# Minibinder mutations against a bacterial glutathione peroxidase

A tryptophan on a surface loop of this bacterial glutathione peroxidase lies between two helices of a 74-residue minibinder. All structures and outcomes here come from computation, and none from experiment.

Target sequence: MDGTPIHLSAFKGKKILLVNTASKCGFTPQLEDLQEMHRKYANQLVIIGFPSNEFAAQDPGSNTEIEGFCKKNYGVDFILSEKINVKKNDLQHPVYRWLTQKTLNQFKNSRVLWNFQKYLISENGELVKIIRPWRSPKCKFILQWLDSK

Starting binder sequence: AFIEVKKYEKRLEKILETIDKISDKYPDNKKIKILINRIVKTIYKLGKSPNDEYYDIKDFQEIERLLKELKRAA

Here is the predicted structure of the unmutated complex.
Amino acid sequence: MDGTPIHLSAFKGKKILLVNTASKCGFTPQLEDLQEMHRKYANQLVIIGFPSNEFAAQDPGSNTEIEGFCKKNYGVDFILSEKINVKKNDLQHPVYRWLTQKTLNQFKNSRVLWNFQKYLISENGELVKIIRPWRSPKCKFILQWLDSK
Amino acid sequence: AFIEVKKYEKRLEKILETIDKISDKYPDNKKIKILINRIVKTIYKLGKSPNDEYYDIKDFQEIERLLKELKRAA
């Protein structure tokens, strides 16, 4: 039974970067770097942004307003989902339930600490790394990971 | 400076957890919202160097000062 609204299996063969986003956060300028990586690594990388209002209510707009903001201000054309819940509670989106529970992802338990936490998924659909919110999408680990086979 | 990076990464995780709890408890408090935004912006300044294992200790000192002010306001 597939509990994910975006079917990650559709992207097998590519590396996937999952990131929870917000439009009114001090980390929001990271959208520019994410878009640059989307353009530069298009052949091998899928970026999926998941808007969430759960960290200090920093993404309060409608889905249309959030998409418009990201496109207008940062040129975003990587995948953006509808607004979801990423924190651990009864409403947590199934993708984030998988990302945060070791029993489901076979890698690590975690909590989403703030806006812009990144989860790196291999070409085989395996969770391989959690990148903390303040780390750049262009950090050394991510770049080396993209260059690896 | 390298030692300070490793020491402060766990502290940054705890700081984000703390501001999250405070934000949830006081969602409509304007002073708290301003202080949280300033803390997050200062943390972002730390993370802008893609290969940098060095963090400016002054930025950490500012984050800690703001966190004390936030806790007092909460």

That tryptophan is the target's W114. The binder's first helix runs along it and the target's L113 and W134, with acidic side chains reaching K87, R111, R132 and R135. The second helix covers the target's G26, F27, P29 and Q30. Each variant mutates the working design, meaning the best binder so far, and is compared with it.

## E to Q at position 13

E to Q at position 13 is likely a wash. In the first helix, glutamate touches the target's L113 and W134 and pairs with R132. Neutral glutamine keeps only L113, which suggests the salt bridge is dispensable. The mutation is not kept.

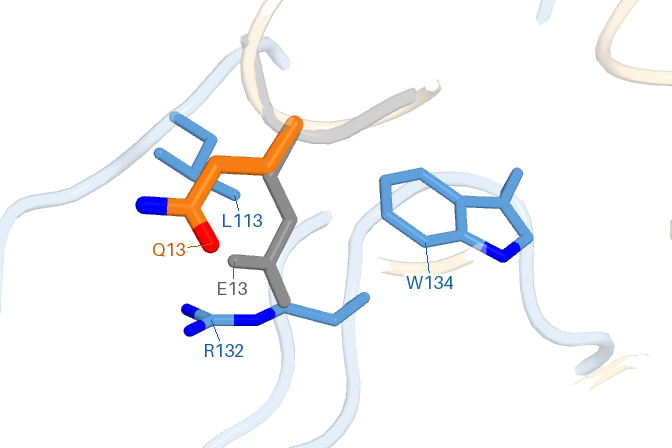
E to Q at position 13 beside the target's L113, R132 and W134, with the old side chain gray, the new one orange and the target blue. Each close-up shows one of several predicted models, with close polar atoms joined by dashes; the discussion ignores those that don't recur across predictions.

## Y to F at position 44

When Y to F is introduced at position 44, the predicted complex is about as tight. Either ring on the second helix rests against the target's F27, P29 and Q30, so the hydroxyl seems to add little. Tyrosine stays.

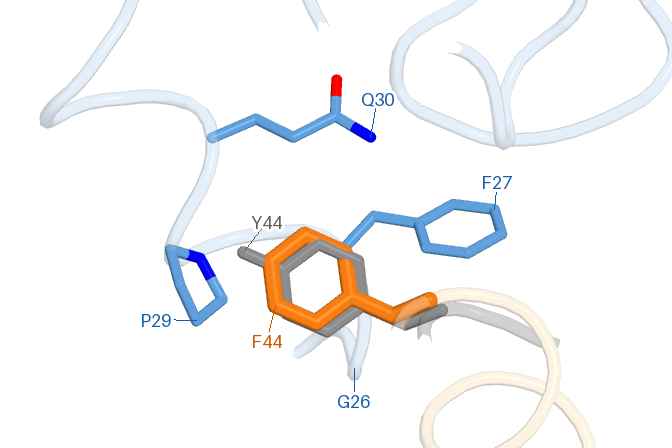
Y to F at position 44, with the target's F27, P29 and Q30.

## L to N at position 16

With L to N at position 16, the binder is expected to bind more loosely. Leucine reaches from the first helix into the target's L113, W114, P133 and W134, whereas asparagine touches only W134. A polar amide probably suits this nonpolar patch poorly, and leucine is retained.

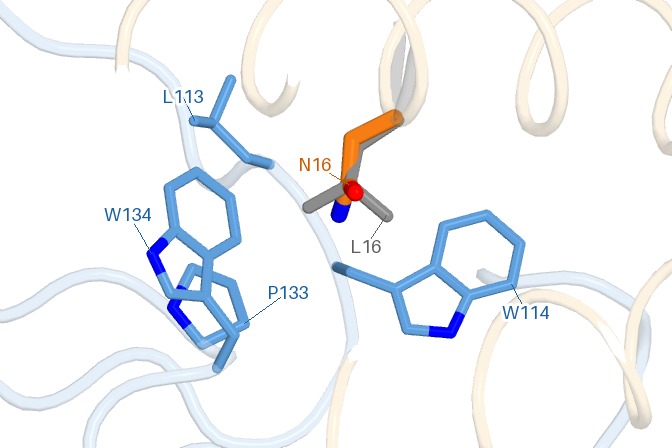
L to N at position 16, among the target's L113, W114, P133 and W134.

## E to I at position 17

E to I at position 17 likely makes little difference. Isoleucine preserves the first helix's contacts with the target's R111 and L113 but cannot form glutamate's salt bridge to R111. Nonpolar contact may compensate. The working design is unchanged.

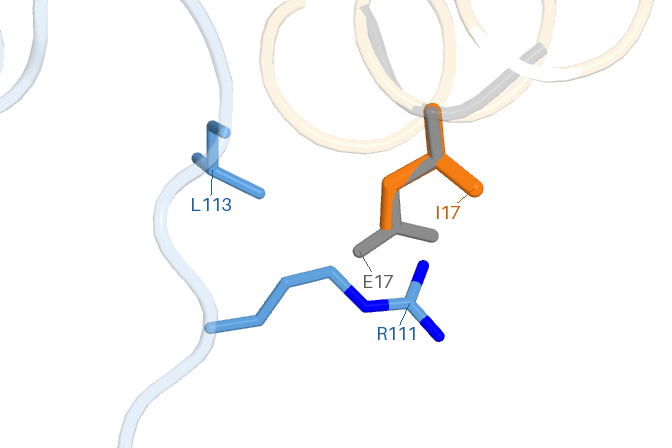
E to I at position 17, near the target's R111 and L113.

## I to A at position 43

When I to A is introduced at position 43, the modelled complex is tighter. Isoleucine on the second helix touches the target's F27 and W134, and alanine only F27. The binder's loop residue D52 also gains contact with the target's K140, so less bulk may let the binder settle more comfortably. This becomes the working design.

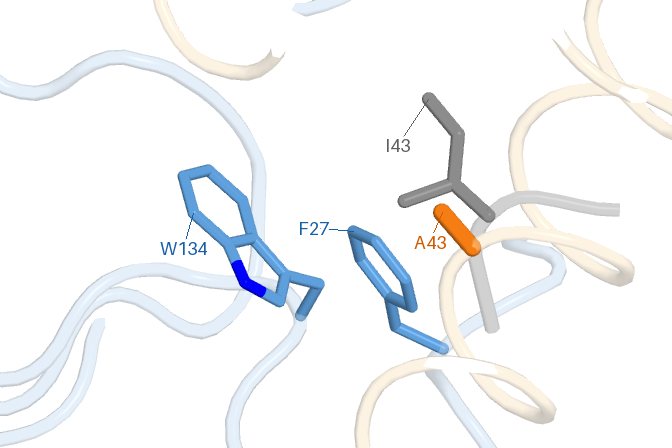
I to A at position 43, with the target's F27 and W134.

## S to M at position 23

With S to M at position 23, the binder is predicted to bind much as before. Both side chains reach only the target's A56 from the first helix, so the added length finds no new partner. Serine stays.

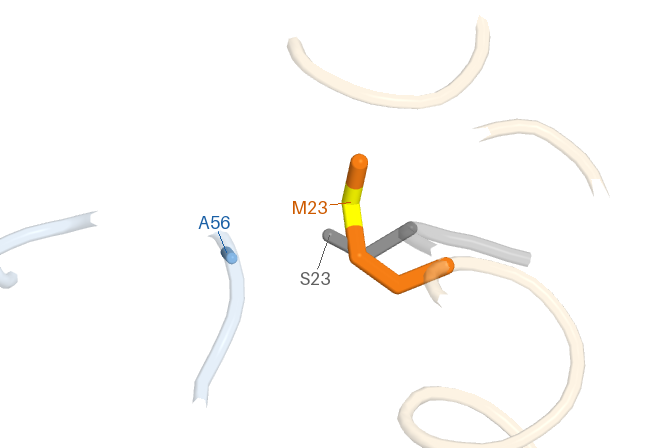
S to M at position 23, beside the target's A56.

## V to E at position 40

V to E at position 40 is likely an improvement. Valine on the second helix lies against the target's G26, F27 and W114. Glutamate touches C25, G26 and F27 and hydrogen-bonds to Q58, W114 and the G26 backbone. Its carboxylate appears to satisfy a cluster of donors that valine cannot use. The mutation is carried forward.

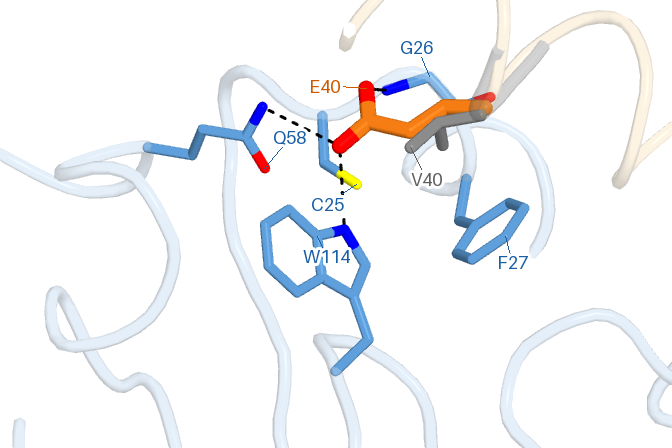
V to E at position 40, amid the target's C25, G26, F27, Q58 and W114.

## E to D at position 9

When E to D is introduced at position 9, predicted binding is essentially unchanged. Glutamate on the first helix now touches the target's W134, and aspartate adds a salt bridge to R132. The binder's E13 and L16 lose some contacts, perhaps offsetting it. Glutamate stays.

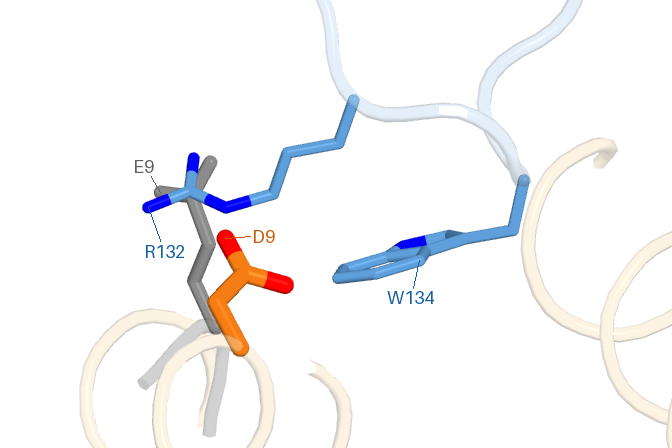
E to D at position 9, near the target's R132 and W134.

## K to E at 6, E to A at 13, E to T at 40

With K to E at position 6, E to A at position 13 and E to T at position 40, the binder is expected to bind more loosely. Position 6 has no lasting target contact either way, and alanine 13 gives up the salt bridge to the target's R132. Threonine 40 keeps the hydrogen bond to the target's G26 but loses those to Q58 and W114, a plausible cost that this variant does not isolate. The set is dropped.

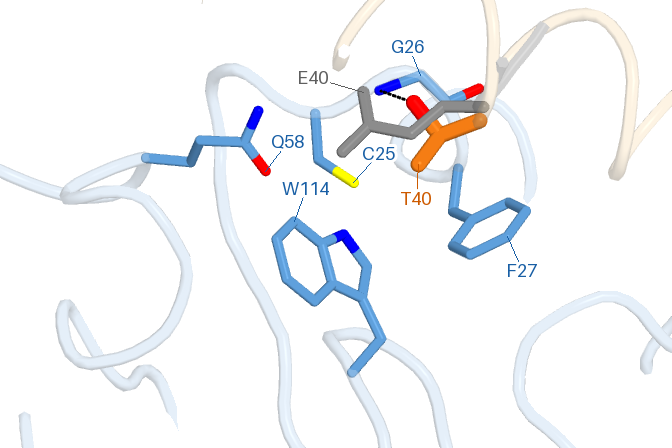
E to T at position 40, with the target's G26, Q58 and W114.

## E to D at position 17

E to D at position 17 is likely neutral. The shorter acid still pairs with the target's R111 but no longer touches L113. Together with the isoleucine variant, this suggests a tolerant position. Glutamate is retained.

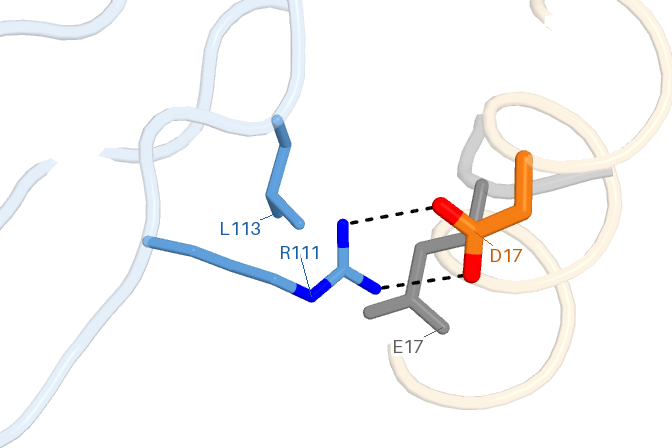
E to D at position 17, beside the target's R111 and L113.

## E to I at 13, E to M at 40, D to W at 52

When E to I at position 13, E to M at position 40 and D to W at position 52 are introduced, the predicted complex is far weaker. Isoleucine loses the target's R132, and methionine lacks all of glutamate's hydrogen bonds. In the binder's loop, D52 pairs with the target's R135 and hydrogen-bonds to the K140 and F141 backbone, while tryptophan merely leans on R135 and K140. These polar losses may add up, and none of the mutations is kept.

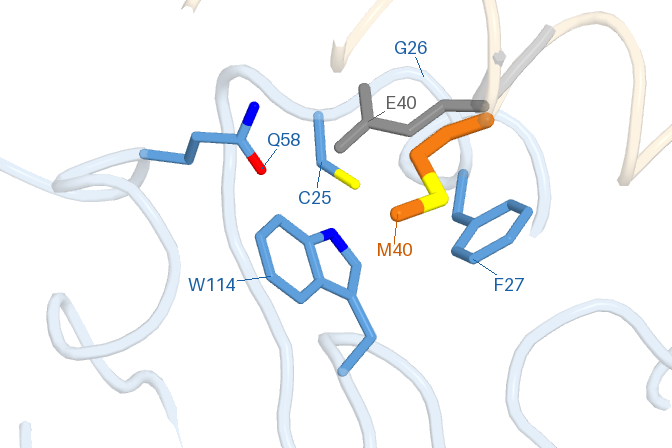
E to M at position 40, with the target's G26, F27, Q58 and W114.

## Y to W at position 44

With Y to W at position 44, the binder is predicted to bind much more loosely. Tyrosine covers the target's F27, P29 and Q30, but the binder shifts and tryptophan lands on W114 and W134. The larger ring probably does not fit the original spot. Tyrosine stays.

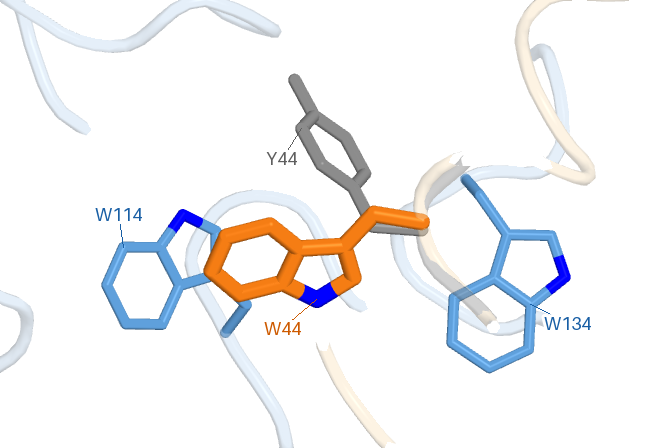
Y to W at position 44 by the target's W114 and W134, with the old binder laid onto the new pose.

## E to A at position 13

E to A at position 13 is likely a wash. Alanine loses the salt bridge to the target's R132 and only grazes L113 and W134. Since this is tolerated and position 6 makes no lasting contact, threonine 40 is the likeliest cause of the earlier setback involving all three. The working design stands.

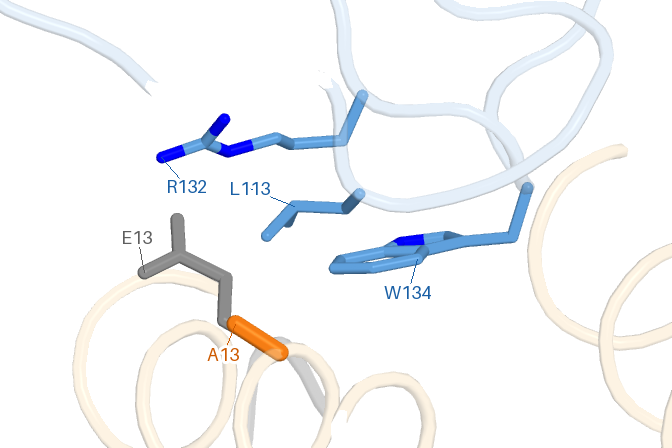
E to A at position 13, with the target's L113, R132 and W134.

## K to L at 48, D to Y at 52, Y to W at 55

When K to L at position 48, D to Y at position 52 and Y to W at position 55 are introduced, the modelled complex is far weaker. Position 48, on the second helix, moves from the fringe of the target's S136 to Q58 and W114. In the loop, position 52 leaves the target's R135, C139, K140 and F141 for T28 and F69, and position 55 trades a hydrogen bond with W134 for one with the G26 backbone. The loop seems to lose its anchorage, though no single mutation can be blamed. All are discarded.

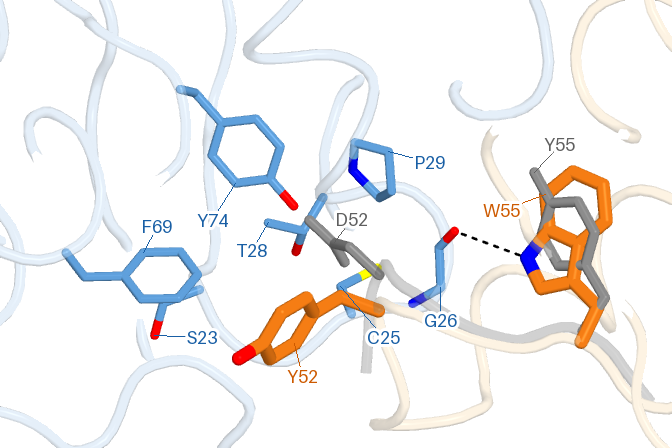
D to Y at position 52 and Y to W at position 55 near the target's G26, T28 and F69, with the old binder laid onto the new pose.

## E to V at 13, I to M at 19, Y to F at 44

With E to V at position 13, I to M at position 19 and Y to F at position 44, the binder is expected to bind more tightly. Valine touches the target's L113 and R132 but gives up W134 and the salt bridge. Methionine, on the first helix, meets the target's W114 as isoleucine does, and phenylalanine keeps tyrosine's partners. The contacts do not explain the gain, and phenylalanine alone was neutral in an earlier design. All three enter the working design.

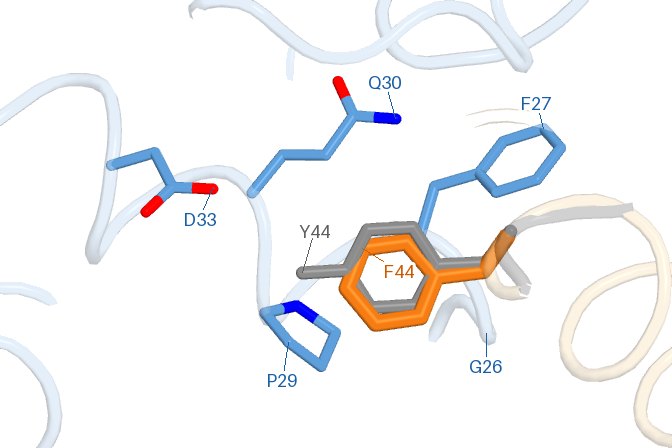
Y to F at position 44, with the target's F27, P29 and Q30.

## T to D at 18, K to P at 30, D to Q at 56

T to D at position 18, K to P at position 30 and D to Q at position 56 likely have little combined effect. These positions, in the first helix, second helix and loop respectively, make no lasting target contact before or after. They are not carried forward.

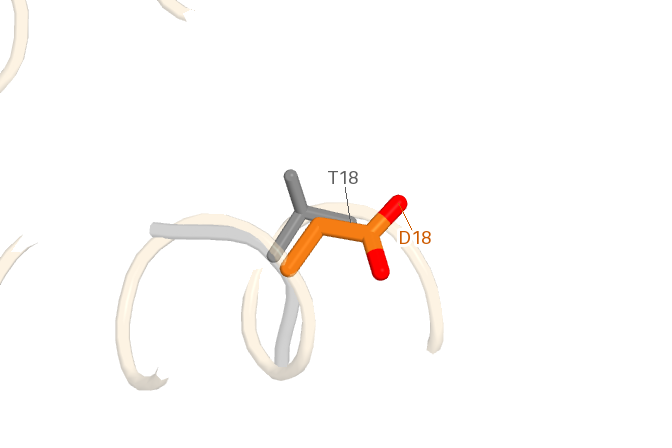
T to D at position 18, with no target residue near enough to draw.

## L to R at 12, D to Y at 20, E to I at 40

When L to R at position 12, D to Y at position 20 and E to I at position 40 are introduced, the predicted complex is far weaker. On the first helix, arginine keeps leucine's contact with the target's W134 but brings positive charge near R135, and tyrosine loses aspartate's salt bridge to K87. Isoleucine cannot hydrogen-bond to the target's G26, Q58 or W114. Any of these could contribute, and the set is dropped.

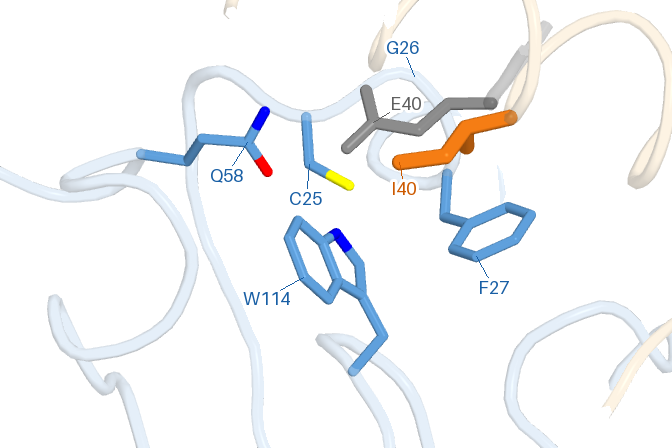
E to I at position 40, amid the target's C25, G26, F27, Q58 and W114.

## What the target wants from a binder

The best design carries V13, M19, E40, A43 and F44. It is predicted to bind far better than the start, with a confidently modelled interface.

Final binder sequence: AFIEVKKYEKRLVKILETMDKISDKYPDNKKIKILINRIEKTAFKLGKSPNDEYYDIKDFQEIERLLKELKRAA

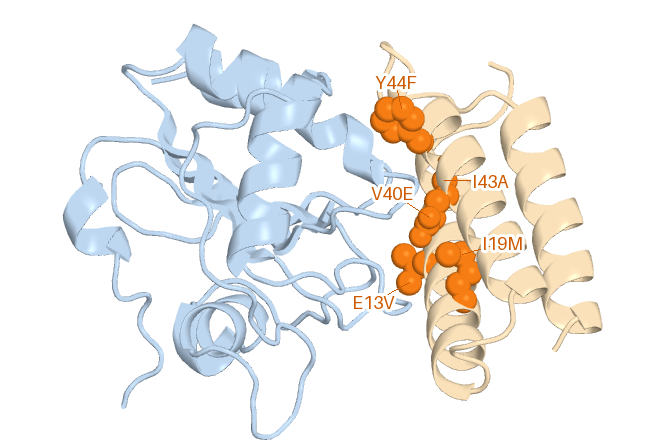
The final complex, with the target pale blue, the binder pale orange and the side chains that differ from the start as orange spheres.

The predictions favor nonpolar side chains along the target's tryptophans, with leucine at binder position 16 the best supported and L12, M19 and I36 alongside it. On the second helix, they favor glutamate at 40 to accept hydrogen bonds from the target's G26, Q58 and W114, a small residue at 43 against F27, and phenylalanine or tyrosine at 44.

They also favor keeping the binder's D20 opposite the target's K87, and its D52 opposite R135 and the K140 and F141 backbone, although these acids were only replaced in combinations. Binder positions 9, 13, 17 and 23 tolerate the single mutations tried.

The predictions argue against asparagine at 16, tryptophan at 44 and replacing the glutamate at 40. Less certainly, they disfavor bulky aromatics at 52 and positive charge near the target's R135.